# Designing a minibinder for an ArsR family regulator

This site on a bacterial ArsR family transcriptional regulator mixes oily and aromatic side chains with charged ones. A binder must cover the former while leaving the latter access to water or a suitable partner. All structures and outcomes here are model predictions rather than laboratory measurements.

Target sequence: MAVHLTFAALGDPTRRALVERLTRGEATVSELAVPHDMSLPAVTKHLRVLEDAGLLTRRKRGRTVVCSLNRAPLAEAQSWLIDRQRMWSANLDRLERFLIEEKDA

Starting binder, 92 residues: SEIRRRVAARMSPEDRARYEELRAELAALEAEAARHERLQPSVVARHRAENPGNPDKPYELSPEDQAILERIARAFGEILALLRKNYPERFQ

Modelled complex:
């Protein structure tokens, strides 16, 4: 389910900070790496998770790659949260029951 | 609580402690959100009616309402990340 992928991708504090930065405008991979004191491979791994969740798009600008935020999955996740008001714990209880129980047919 | 206990049993002590903290935080945020009229399901319907043709337009929420929603999203997302980490076979 795409919305759960969005929430899981944003469960990491570093990825949340990267998204926050991208809300203020596009950035290169190097520009995103500087504030986090991380190697480029480590930052690139985080960016790949965001891209796989549909939250990030990349394009070439000259010789650099520029990352931009895709807001559609965020808007969908926000709508999902609002629609699930007062039921978030129950939603997790249902998922968790699935995780510990053997699947019936 | 039995389900939570069984879910957490597979987790490391560090992950378990964080998981329990997040579940408690989420429950507290649910109680707080229940007292905020503007965080009702009708917000989605109204937003779509006011923004035809632009379903991706950001919600215009007060700073207080936005902070509550962000805390819920953070807690929910961190719990899902812990569940995916500790039950990878169930998420694929």
């Amino acid at each position: 389910m795409a919305v759960h992928l969005t929430f899981a991708a944003l469960g990491d504090p570093t990825r949340r900070a990267l998204v926050e930065r991208l809300t203020r405008g596009e950035a290169t991979v190097s520009e995103l790496a500087v504030p986090h004191d991380m190697s480029l491979p480590a930052v690139t791994k985080h960016l790949r998770v965001l891209e796989d969740a549909g939250l990030l798009t990349r394009r070439k600008r000259g010789r650099t790659v520029v990352c931009s935020l895709n807001r559609a999955p965020l808007a969908e996740a926000q709508s999902w949260l609002i629609d699930r008001q007062r039921m978030w714990s129950a939603n997790l209880d249902r998922l968790e029951r699935f995780l510990i129980e053997e699947k019936d047919a | 609580s039995e389900i939570r206990r069984r879910v957490a049993a597979r987790m490391s002590p560090e992950d378990r402690a964080r998981y329990e903290e997040l579940r408690a935080e989420l429950a507290a945020l649910e109680a707080e959100a229940a007292r905020h009229e503007r965080l009702q399901p009708s917000v989605v319907a109204r937003h779509r009616a006011e923004n035809p043709g632009n379903p991706d337009k950001p919600y215009e929420l007060s700073p207080e309402d936005q902070a509550i929603l962000e805390r819920i999203a953070r807690a929910f997302g961190e719990i899902l990340a812990l569940l995916r980490k500790n039950y990878p076979e169930r998420f694929q």

Each trial edits the baseline, meaning the best design so far, and is compared with it.

## Trial 1: L83→K

Problem: Binder L83, in helix 4, packs against target E96 and L99. What happens with lysine here?

Solution: Predicted binding is weaker, and the model cannot place the binder confidently. A long, charged side chain may sit poorly beside target L99, but no reliable contacts confirm this.

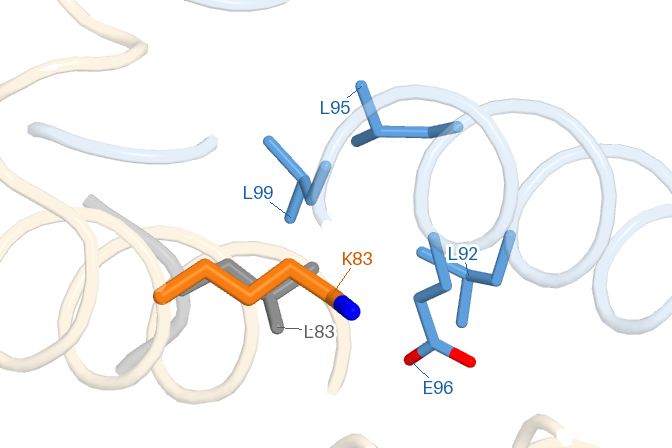
L83→K overlaid on the baseline pose near target L92, L95, E96 and L99, with the old side chain gray, the new one orange and target residues blue. Each close-up shows one of several predicted models, with close polar atoms joined by dashes; the discussion ignores those that don't recur across predictions.

## Trial 2: R74→F

Problem: Binder R74, in helix 4, touches target R16 despite their like charges. How does phenylalanine compare?

Solution: The edit is predicted to be damaging. The ring packs on target G11, but the binder loses backbone hydrogen bonds to target Q85 and a contact with W88. These losses may outweigh any relief from repulsion.

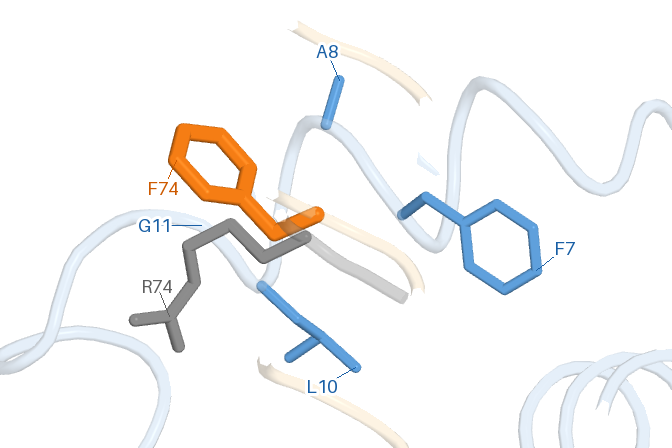
R74→F near target F7, A8, L10 and G11, with the baseline overlaid on the new pose.

## Trial 3: R4→L and R6→N

Problem: In binder helix 1, R4 grazes target D93 and E96, while R6 packs on target I100. What follows from replacing both?

Solution: The result is a predicted loss. Binder L4 only brushes target E96, and N6 scarcely reaches I100. Reduced packing or less positive charge near these acids could be responsible, and the two edits cannot be separated.

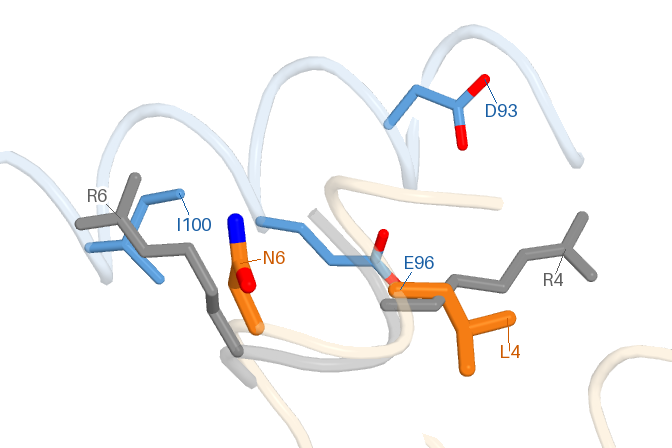
R4→L and R6→N beside target D93, E96 and I100.

## Trial 4: A81→L

Problem: Binder A81, in helix 4, makes only faint contact with target A8 and G11. What does a larger side chain do?

Solution: Predicted binding is much stronger, and A81→L enters the baseline. The leucine packs on target A8, G11 and D12, while binder A73 gains contact with target F7. Alanine and glycine leave a shallow patch on the target helix, which leucine probably covers more fully.

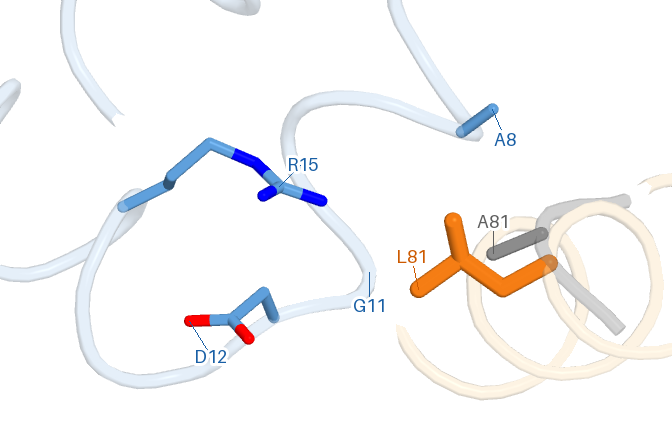
A81→L beside target A8, G11, D12 and R15.

## Trial 5: R48→L and E78→G

Problem: Binder R48, in helix 3, forms a salt bridge with target D83, and binder E78, in helix 4, packs on target G11. How do leucine and glycine fare?

Solution: Together they bring a large predicted loss. The salt bridge disappears, and the new residues hardly touch target S79 and G11, respectively. Glycine may also destabilize helix 4, so either edit could contribute.

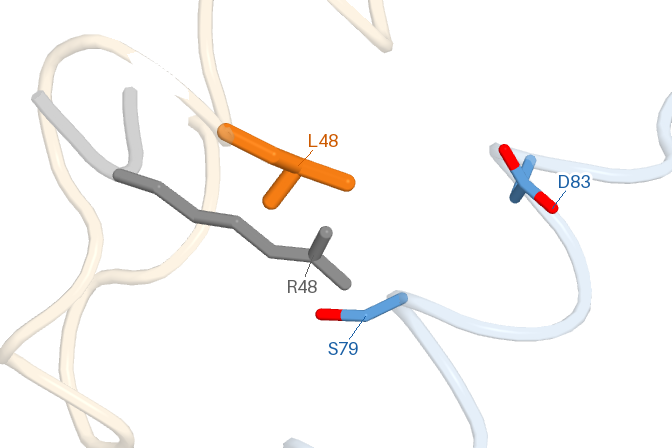
R48→L beside target S79 and D83.

## Trial 6: R23→L

Problem: Binder R23, in helix 2, pairs with target D93 and E96, packs on L92 and hydrogen-bonds to the S89 backbone. What does leucine change?

Solution: Predicted binding is weaker. Leucine only grazes target L92 and E96, and the salt bridges and hydrogen bond vanish. The position seems to need arginine's reach and charge.

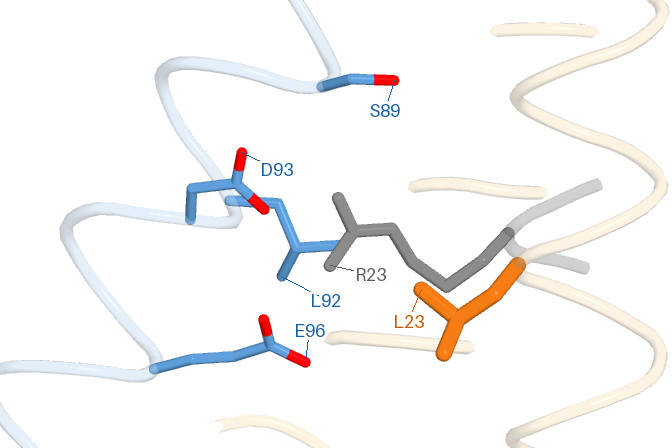
R23→L among target S89, L92, D93 and E96.

## Trial 7: R23→N

Problem: What if the same binder arginine, with its links to target S89, L92, D93 and E96, becomes asparagine?

Solution: This is predicted to be very damaging. Short and neutral, asparagine makes only glancing contact with target L92 and E96, so polarity alone appears insufficient. The contacts do not explain why it fares worse than leucine.

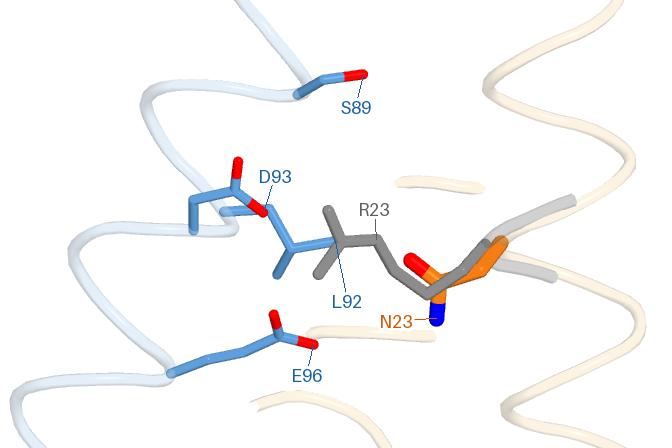
R23→N among target S89, L92, D93 and E96.

## Trial 8: R48→N and L83→F

Problem: Binder R48 pairs with target D83, and binder L83 touches target E96 and L99. How do asparagine and phenylalanine perform?

Solution: The pair gives a predicted loss. Binder F83 packs on target L95 and L99, but N48 has no consistent partner. As in trial 5, the lost salt bridge is a plausible cause, though neither trial isolates it.

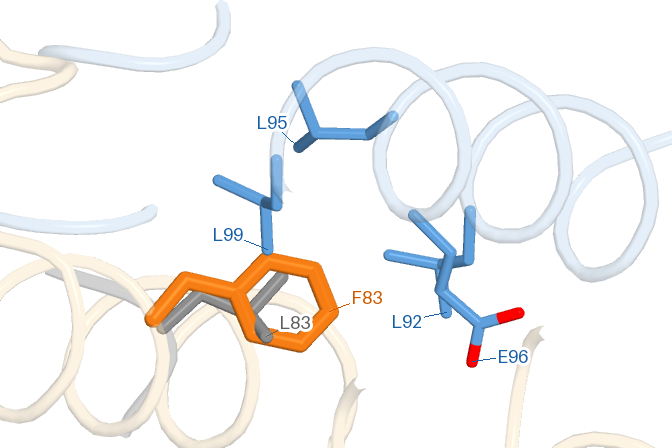
L83→F among target L92, L95, E96 and L99.

## Trial 9: E30→Y

Problem: Binder E30, in helix 2, hydrogen-bonds to the backbone of target W88 and S89 and to the S89 side chain. What does tyrosine offer?

Solution: Predicted binding is weaker. The ring packs on target Q85, R86 and W88 but keeps none of those bonds, and binder R48 loses its salt bridge. A carboxylate probably suits the exposed backbone NH groups better.

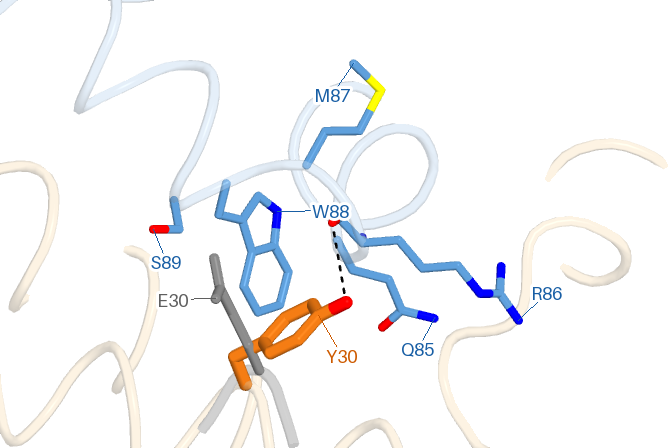
E30→Y along target Q85, R86, M87, W88 and S89.

## Trial 10: L83→T and Y87→H

Problem: Binder L83 packs on target E96 and L99, and binder Y87, in the following loop, on target L99 and I100. What do threonine and histidine do?

Solution: They are predicted to be advantageous, and both join A81→L in the baseline. Binder T83 hydrogen-bonds to target E96, while H87 keeps the I100 contact. Binder S1 also gains a hydrogen bond to target D93, and binder R6 a salt bridge with target E101. These polar links may explain the gain, which cannot be assigned to either edit alone.

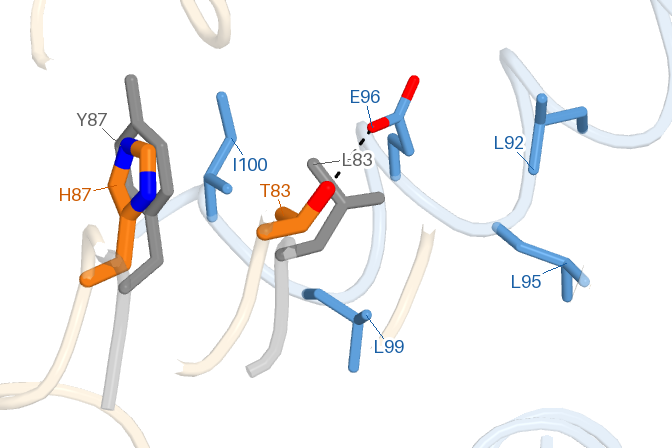
L83→T and Y87→H near target L92, L95, E96, L99 and I100.

## Trial 11: R6→L

Problem: Binder R6, in helix 1, now pairs with target E101. How does leucine compare?

Solution: Predicted binding is much weaker. Leucine packs on target I100, but the salt bridge goes, as does the bond from binder S1 to target D93. Oily contact seems a poor exchange for charge pairing here.

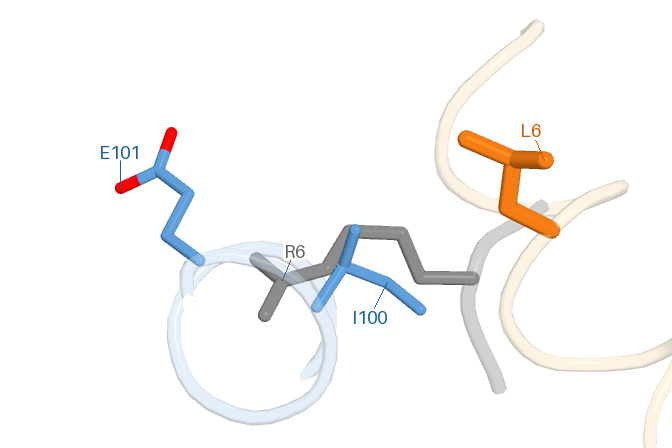
R6→L beside target I100 and E101.

## Trial 12: R74→M and F76→N

Problem: In binder helix 4, R74 touches target R16, and F76 nestles among target F7, W80, L81, W88, L92 and L95. What happens when both change?

Solution: A large predicted loss follows, with no dependable binding arrangement. A small amide probably cannot replace the ring in this hydrophobic pocket, although R74→M may share the blame.

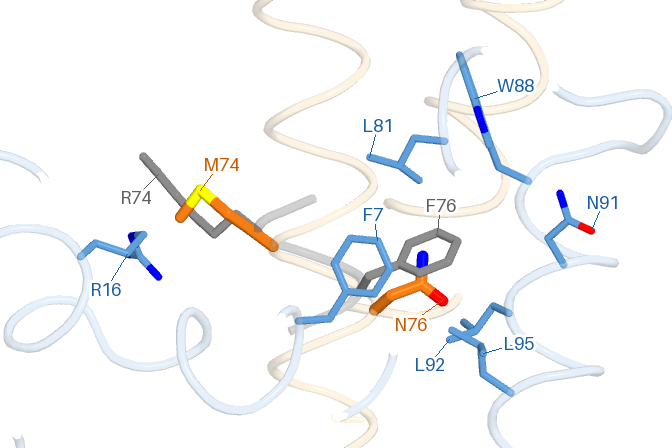
F76→N and R74→M overlaid on the baseline pose near target F7, R16, L81, W88, L92 and L95.

## Trial 13: R6→M and F91→H

Problem: Binder R6 pairs with target E101, and F91, in the binder's last loop, packs on target L99. How do methionine and histidine fare?

Solution: The combination is predicted to be damaging. Neither new residue holds a lasting contact with the target. Losing the salt bridge fits trial 11, but the missing ring contact could also matter.

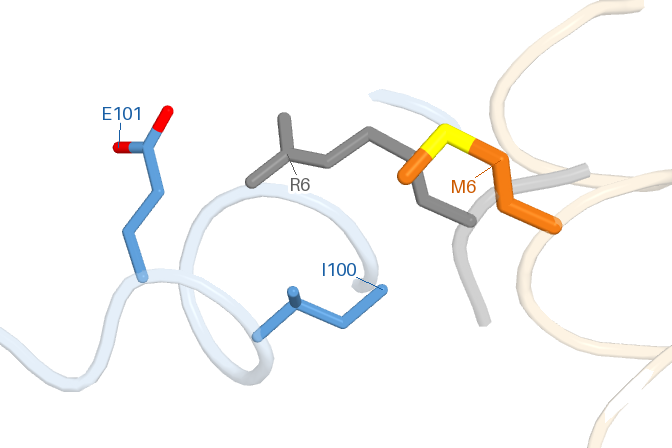
R6→M beside target I100 and E101.

## Trial 14: R90→Y

Problem: Binder R90, in the last loop, hydrogen-bonds to the backbone of target I100 and lies along I100, E101 and E102. What does tyrosine do there?

Solution: Predicted binding is far weaker, and the binder's placement becomes uncertain. Arginine's flexibility and positive charge probably suit this acidic tail, though there are no trustworthy new contacts to compare.

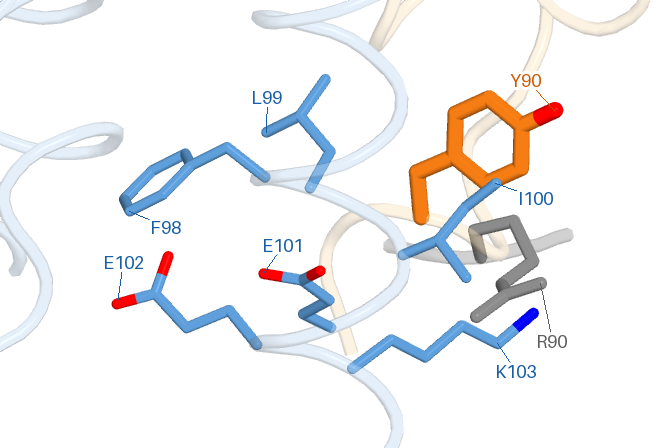
R90→Y near target F98, L99, I100, E101, E102 and K103.

## Trial 15: I3→R and F76→Y

Problem: Binder I3, in helix 1, packs on target E96, R97 and I100, while binder F76 fills the pocket around target F7 and W88. What do arginine and tyrosine change?

Solution: The pair is predicted to be strongly damaging. Binder R3 keeps the packing but brings positive charge close to target R97. Binder Y76 hydrogen-bonds to target H4 yet loses target L81, W88 and L95. Repulsion, a poorer pocket fit or both may be responsible.

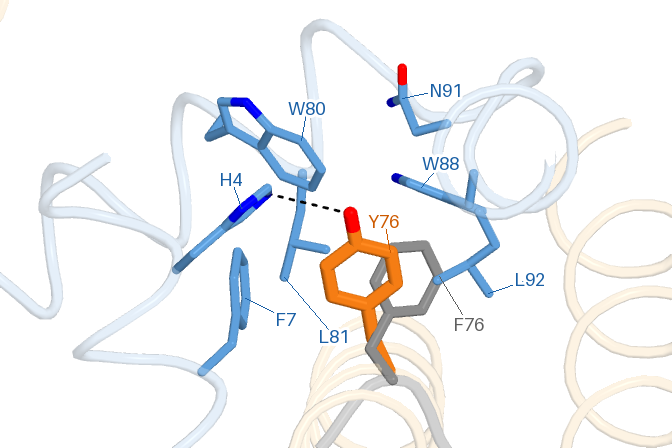
F76→Y among target H4, F7, W80, L81, W88 and L92.

## Trial 16: L26→M and I79→Q

Problem: Binder L26, in helix 2, packs on target W88, S89 and L92, and binder I79, in helix 4, on target L92. How do methionine and glutamine compare?

Solution: The outcome is a large predicted loss. Both positions keep their partners, so the contacts explain little. Glutamine may be costly to bury against leucine, but neither edit is tested alone.

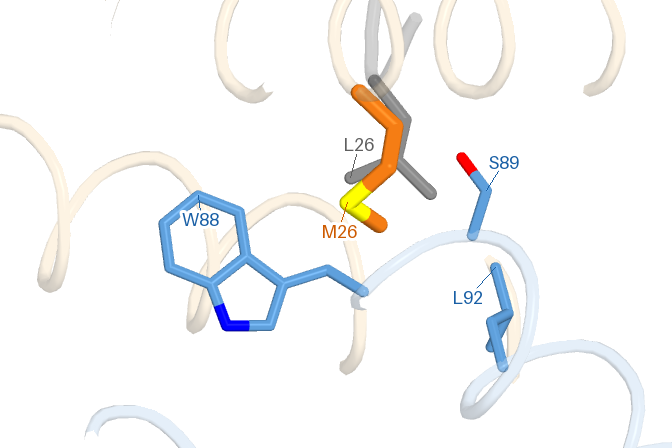
L26→M beside target W88, S89 and L92.

## What this target wants

The best design comes from trial 10 and carries A81→L, L83→T and Y87→H. Its modelled interface is confident, and its predicted binding is much stronger than that of the starting binder.

Final sequence: SEIRRRVAARMSPEDRARYEELRAELAALEAEAARHERLQPSVVARHRAENPGNPDKPYELSPEDQAILERIARAFGEILLLTRKNHPERFQ

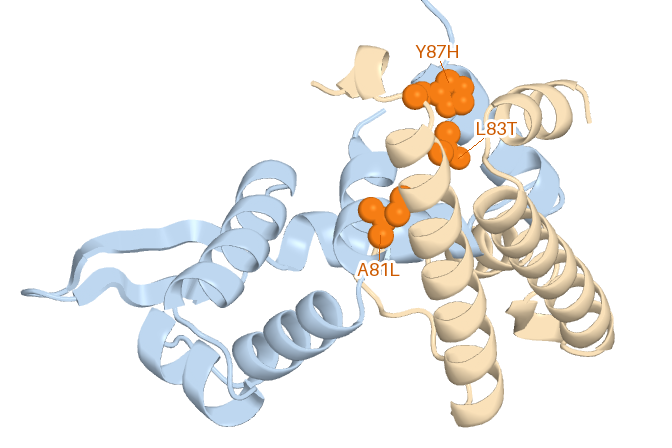
The final complex, with the target pale blue, the binder pale orange and side chains changed from the start shown as orange spheres.

The predictions favor a hydrophobic center, with binder F76, L26, I79 and L80 against the surface formed by target F7, W88, L92 and their neighbors. Binder L81 extends that coverage over target A8 and G11, the one gain traceable to a single edit.

Around this center, they favor long, positive side chains: binder R23 at target D93 and E96, R6 at E101, R90 along the acidic tail and, less certainly, R48 at D83. Binder E30 supplies hydrogen-bond acceptors for the backbone of target W88 and S89. The small, polar binder T83 beside target E96 is favored in combination with H87.

The predictions argue against exchanging these charged anchors for neutral residues, or placing lysine at binder position 83 or phenylalanine at 74. Paired edits also suggest avoiding polar groups at binder positions 76 and 79 and positive charge beside target R97.